# Tuning a minibinder against a DUF1036 protein

The target is a DUF1036 domain-containing protein from an unclassified Thioclava.

Target sequence: MTAAAIQQPRSRLRPCAGSWLVAGLLAGAIGGLAADRSAAQTEPAGFRLCNETLDVFSAAFGQSRDDLFETKGWWVIGPGQCAQLTDQPLHARFVYVLATDPFGKVLVEGATPMCAAPQQFDIRGESDCLARGYLEARYLEVDTKEERGFTLSVYPDAP

Starting binder: NKEIEKYAKILAENMDLAKEVYKIMQSDDVSKKEKKIVMRIFVRAIGRFSDEQKEEFKKFVLKNSKNFSMAQFFLQMLDDSEFFIKLFDAQQ

All structures and binding effects described here come from computation, not from experiment.

## Contacts around target D55, W74 and Q119

Round 1 applies K32Y/Q72A to the starting binder, our first baseline. K32, in helix 3, forms a salt bridge with target D55 and rests against F103. Q72, in helix 5, hydrogen-bonds to target S58 and lies against W74 and P118. Predicted binding is essentially unchanged, so the baseline stays. Y32 keeps the F103 contact and hydrogen-bonds to target D101, which may make up for the lost salt bridge, while A72 still reaches W74 and P118.

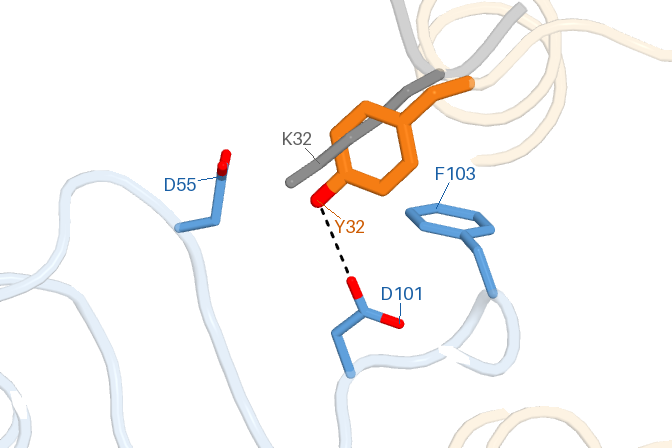
K32Y near target D55, D101 and F103, with the old side chain gray, the new one orange and target residues blue. Only one of the repeated predictions is pictured each time, with dashes for its possible hydrogen bonds; the description keeps to bonds found in a majority of the models.

Round 2 makes Q72A alone, shortening the side chain that meets target S58, W74 and P118. It too is predicted to leave binding about the same, and is not kept. Alanine retains the W74 and P118 contacts, and binder Q76 takes over the hydrogen bond to S58. The polar tip of Q72 therefore seems dispensable.

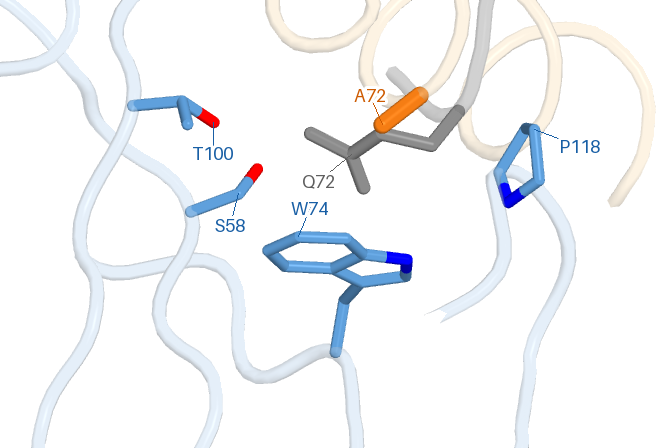
Q72A with target S58, W74, T100 and P118.

Round 3 tries K58R in helix 4, where the lysine only grazes target Q119. No real change in binding is predicted, and the baseline stands. Arginine finds no lasting partner, as might be expected when one positive side chain replaces another at the edge of an interface.

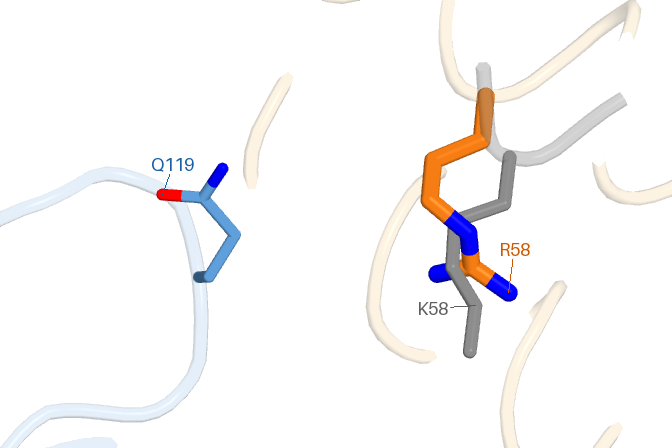
K58R beside target Q119.

Round 4, L62R, alters another helix 4 residue, one in glancing contact with target P118 and Q119. Predicted binding holds level, so leucine stays. R62 just brushes Q119. Binder S69 gains hydrogen bonds to the backbone of target D101 and G104, without evident benefit.

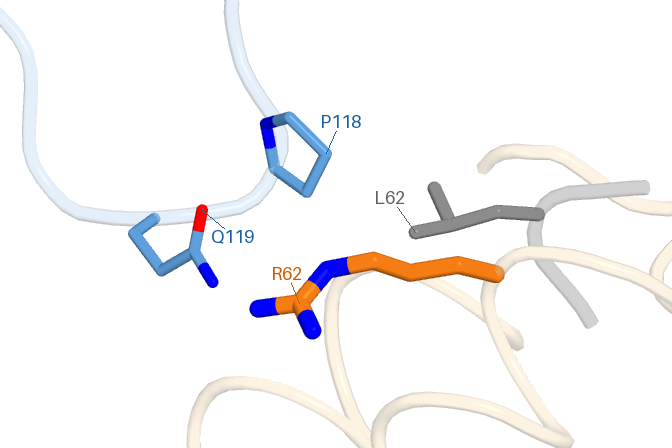
L62R near target P118 and Q119.

## Helix 5 and the flanking contacts

Round 5 combines N67S/Q72R. N67, in the loop before helix 5, skims target F103 and G104, while Q72 meets S58, W74 and P118. The pair is predicted to weaken binding greatly and is dropped. No reliable bound structure emerges, so there are no new contacts to read. A long, charged arginine may fit poorly where alanine is tolerated, but N67S could also contribute.

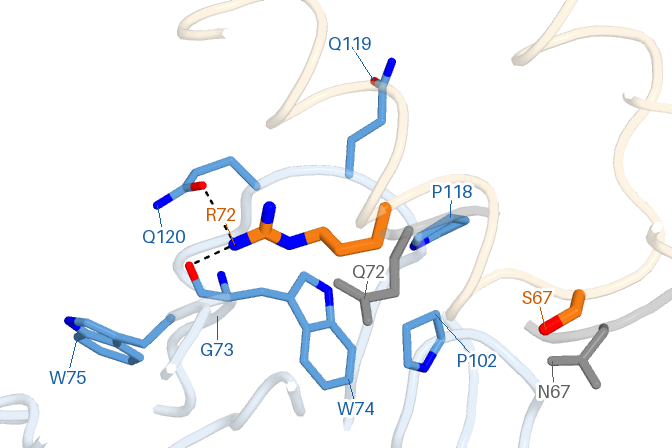
Q72R and N67S, with target residues including W74, P102, P118 and Q119.

In round 6, K36E/F84Q changes a helix 3 lysine that pairs with target D55 and touches F103, along with a helix 6 phenylalanine that covers target V76. Binding is predicted to weaken sharply, and both changes are discarded. The binder can no longer be placed with confidence. Glutamate could repel D55, and glutamine offers V76 a poorer nonpolar partner; either might be responsible.

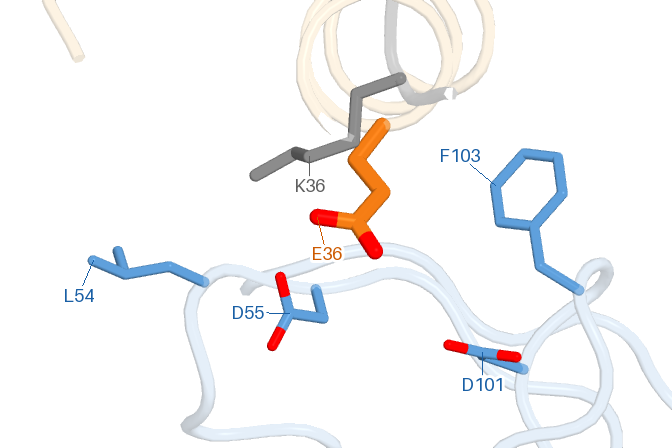
K36E with target L54, D55, D101 and F103.

Round 7 introduces S69R/L75R in helix 5, where S69 sits against target T100 and L75 against P118 and Q119. The prediction is much weaker binding, so the baseline remains. The bound arrangement is again uncertain. Plausibly, at least one of these sites lacks room for arginine or cannot accommodate its charge.

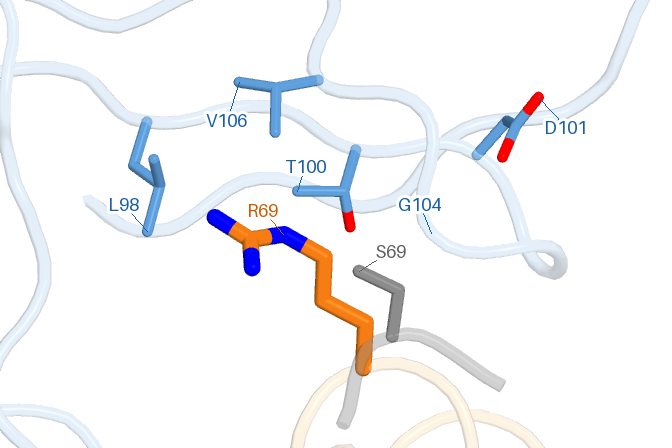
S69R among target L98, T100, D101, G104 and V106.

## Helix 6, helix 5 and helix 3 around target D55, V56 and V76

Round 8 makes F83I in helix 6, replacing a ring that leans on target V76. This is predicted to strengthen binding and becomes the baseline. I83 itself has no persistent target contact, but its neighbours adjust: binder L87 now reaches V76, F88 reaches target P102, and Q91 moves from target P79 to D55. Removing the ring may let the helix settle more favorably, so a residue can matter through the contacts it allows others to make.

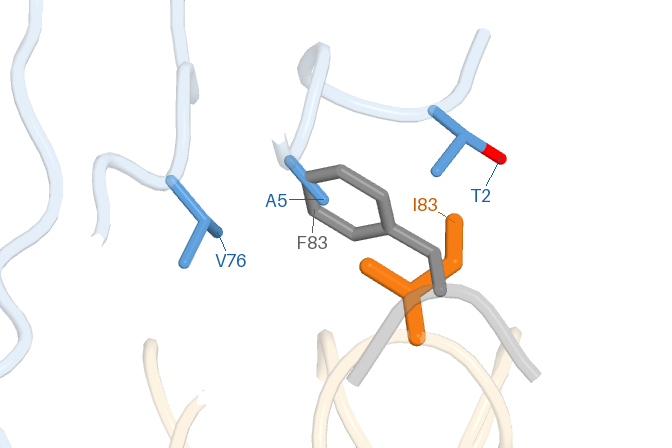
F83I with target T2, A5 and V76.

Round 9 tests Q76I/L87M. In the new baseline, Q76 of helix 5 touches target W74, and L87 of helix 6 spans target V56 and V76. Together the changes are predicted to weaken binding, and neither is kept. I76 touches W74 and V76, while M87 keeps V76 but exchanges V56 for G78. Binder M39 also loses target P102. Nonpolar character alone seems insufficient, though the two effects cannot be separated.

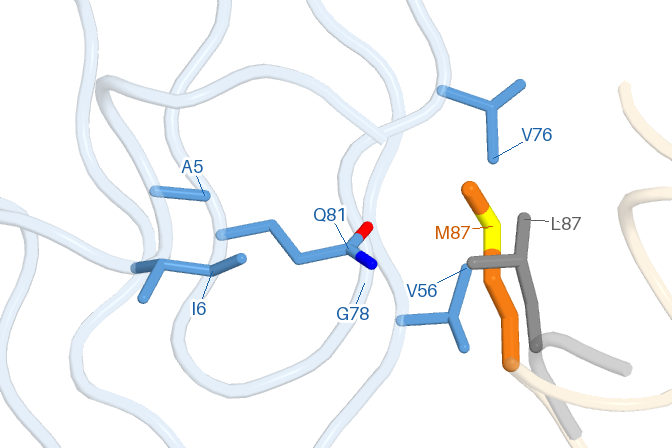
L87M with target residues including V56, V76, G78 and Q81.

Round 10 makes Q76P, again at the glutamine beside target W74. Weaker binding is predicted, and glutamine stays. Proline makes no sustained target contact, and binder K32 and K36 both lose target F103. Proline lacks the backbone NH that a helix uses for hydrogen bonding, so it may distort helix 5 and shift distant contacts.

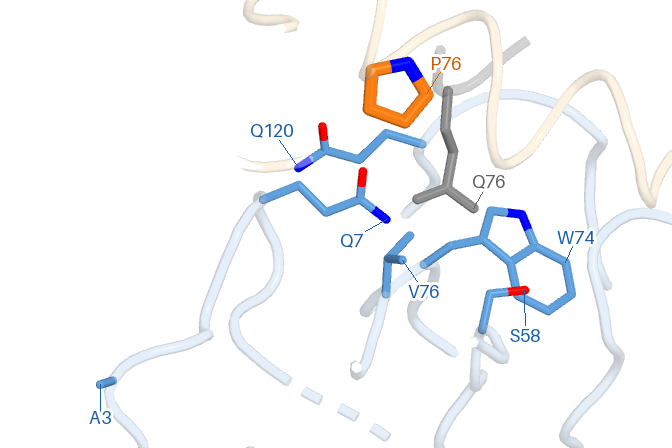
Q76P with target residues including S58, W74 and V76.

Round 11, F84H, swaps the helix 6 ring on target V76 for a different ring. It is predicted to weaken binding and is set aside. The binder docks differently, with H84 only brushing target W74, V76 and Q120. Histidine is smaller and more polar than phenylalanine, and probably covers the valine less well.

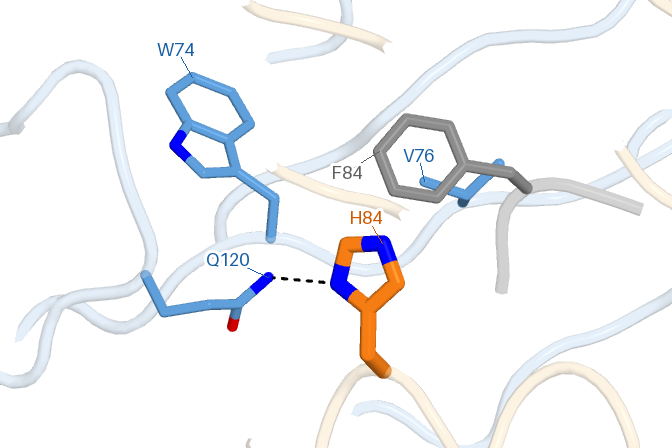
F84H near target W74, V76 and Q120, with the old binder superimposed on the new pose.

Round 12 returns to helix 3 with K32L, replacing the lysine that meets target D55 and F103. Predicted binding weakens, so lysine is retained. Leucine still touches F103 but cannot form the salt bridge. Tyrosine, tolerated in round 1, offered a hydrogen bond to target D101 instead, which suggests that this position benefits from a polar link to one of the aspartates.

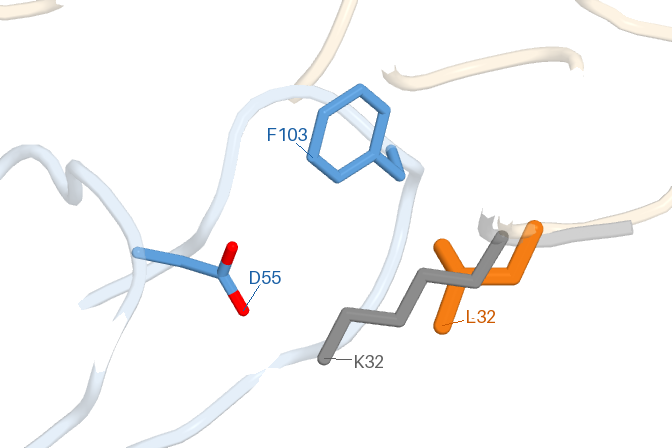
K32L beside target D55 and F103.

Round 13 pairs L75I/L87R, changing the leucine on target P118 and Q119 and the leucine across V56 and V76. The combination is predicted to weaken binding and is not adopted. I75 keeps the same partners. R87 touches V56 but trades its packing against V76 for a hydrogen bond to that residue's backbone, and binder Q91 loses V56. These shifts make arginine the likelier cause, although it is not tested alone.

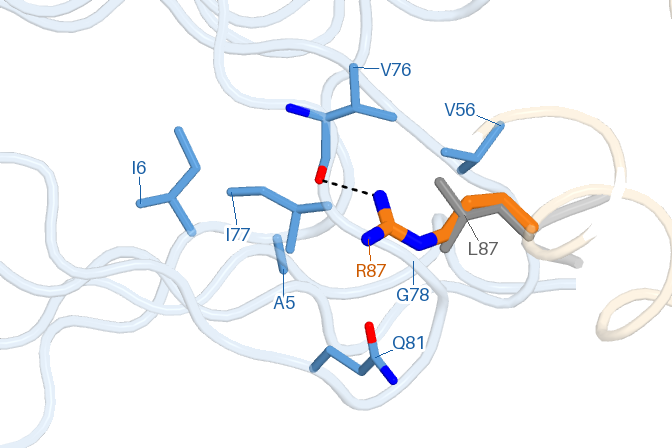
L87R with target residues including V56, V76, I77 and G78.

Round 14 brings Q76K/F84Y, at residues touching target W74 and V76 respectively. The calculation points to weaker binding, leaving the baseline in place. K76 contacts both target residues and hydrogen-bonds to the W74 backbone, and Y84 still covers V76. These local contacts do not explain the result. Farther away, binder M39 loses target P102 and S69 loses its packing against G104, which may matter more.

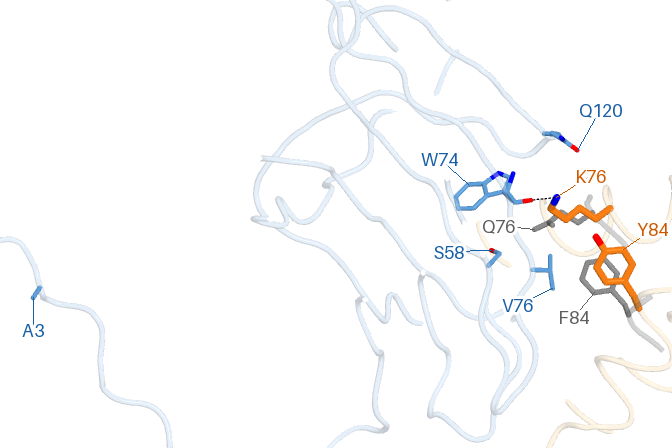
Q76K and F84Y with target residues including S58, W74 and V76.

Round 15 makes L87Q alone, at the leucine spanning target V56 and V76. It is predicted to weaken binding substantially, so L87 stays. Glutamine touches V76 and G78 and hydrogen-bonds to the G78 backbone, but leaves V56. Binder Q91 also loses its D55 contact and its hydrogen bond to V56. A new hydrogen bond apparently cannot replace nonpolar contact with both valines, which methionine and arginine also fail to maintain.

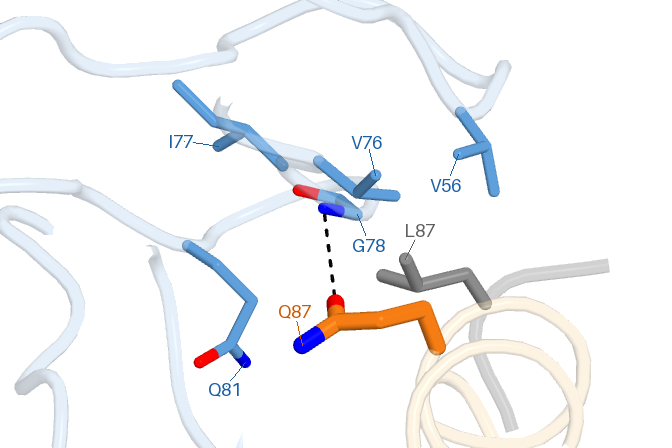
L87Q near target V56, V76 and G78, with the old binder superimposed on the new pose.

Round 16 tries D80Y/L87E. D80 is a loop residue with no regular target partner, while L87 lies on the same two valines. A large weakening of binding is predicted, and the pair is rejected. No trustworthy bound structure results. Burying a charge against valines would be costly, in keeping with round 15, but the role of D80Y is unknown.

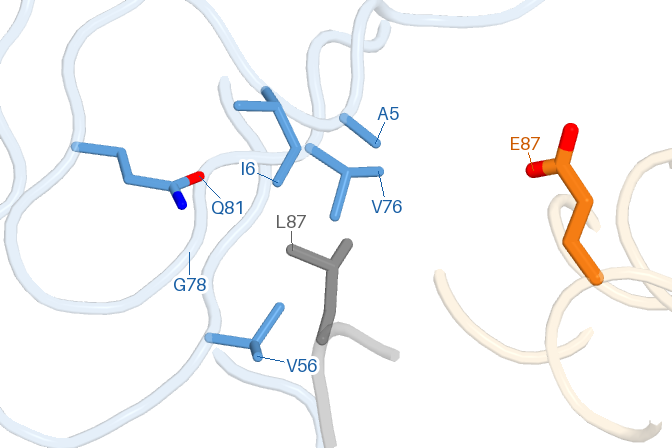
L87E near target V56, V76 and G78, with the variant superimposed on the earlier design's pose.

## The binder's tail and the start of helix 5

Round 17 combines S69A/Q91M. S69 lies against target T100 and G104 and hydrogen-bonds to the backbone of G104 and K105. Q91, in the tail, touches target D55 and V56 and hydrogen-bonds to the V56 backbone. The pair is predicted to strengthen binding greatly and becomes the baseline.

A69 keeps T100 and G104, while M91 keeps D55 and V56 and adds F103. Binder F68 shifts from target A117 and P118 to L98 and T100, and Q92 forms a backbone hydrogen bond with target L54. Better nonpolar packing may outweigh the lost hydrogen bonds, whose polar groups must shed water to form them. Neither change can be credited alone.

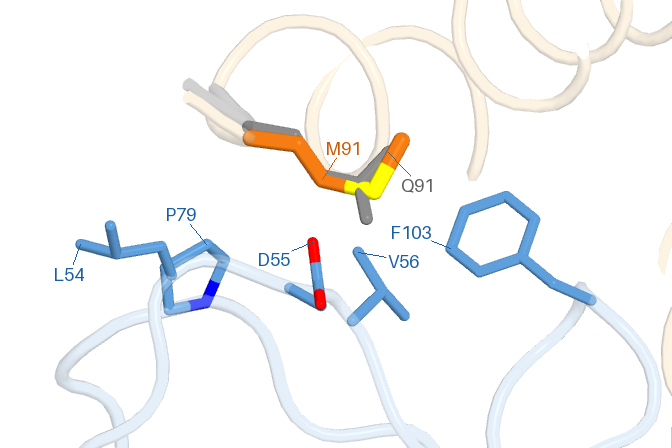
Q91M with target L54, D55, V56, P79 and F103.

Round 18 makes Q72V. The glutamine now hydrogen-bonds to target S58 and T100 as well as touching W74 and P118. Valine is predicted to strengthen binding and is kept. It holds W74 and P118 without those hydrogen bonds, and binder F68 gains target V106. Alanine made little difference on the starting baseline, so valine may fill this nonpolar site better, though the intervening changes could also matter.

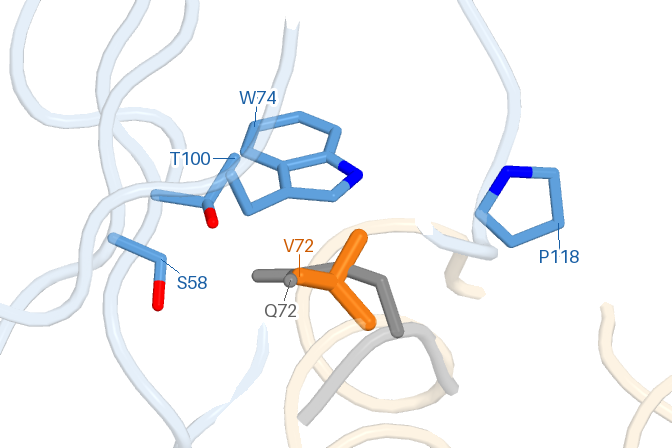
Q72V with target S58, W74, T100 and P118.

## The interface as a whole

The best design carries S69A/Q72V/F83I/Q91M. It is predicted to bind much more strongly than the starting binder, with a confidently modelled interface.

Final binder: NKEIEKYAKILAENMDLAKEVYKIMQSDDVSKKEKKIVMRIFVRAIGRFSDEQKEEFKKFVLKNSKNFAMAVFFLQMLDDSEIFIKLFDAMQ

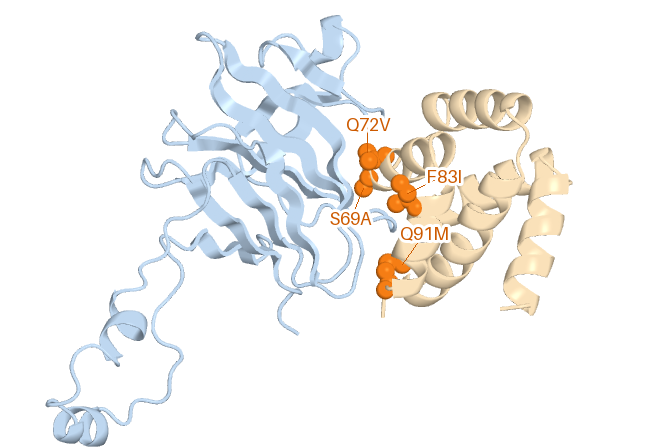
The final complex, with the target pale blue, the binder pale orange and side chains that differ from the start as orange spheres.

The predictions favor a largely nonpolar face on helices 5 and 6. Binder F68 lies against target W74, L98, T100, V106 and L135, and F73 covers V56 to S58, D101 and P102; neither is varied, so their importance is inferred from contacts. Compact residues suit positions 69 and 72, with alanine against target T100 and G104 and valine against W74 and P118. Binder L75 adds contact with P118 and Q119, and Q76 hydrogen-bonds to S58.

Target V56 and V76 appear to want hydrophobic partners: phenylalanine at binder position 84, leucine at 87 and the unvaried F88. Isoleucine is favored over phenylalanine at 83, and methionine at 91, introduced together with A69, reaches target F103. At the polar rim, binder K32 and K36 pair with target D55 while also touching F103.

The predictions argue most directly against glutamine at 87, histidine at 84, proline at 76 and leucine at 32. Paired changes also caution against arginine at 69, 72 or 75, any charge at 87 and an acid at 36. Across these rounds, added hydrogen bonds are a poor guide to predicted binding, and well-fitting nonpolar contact appears to count for more.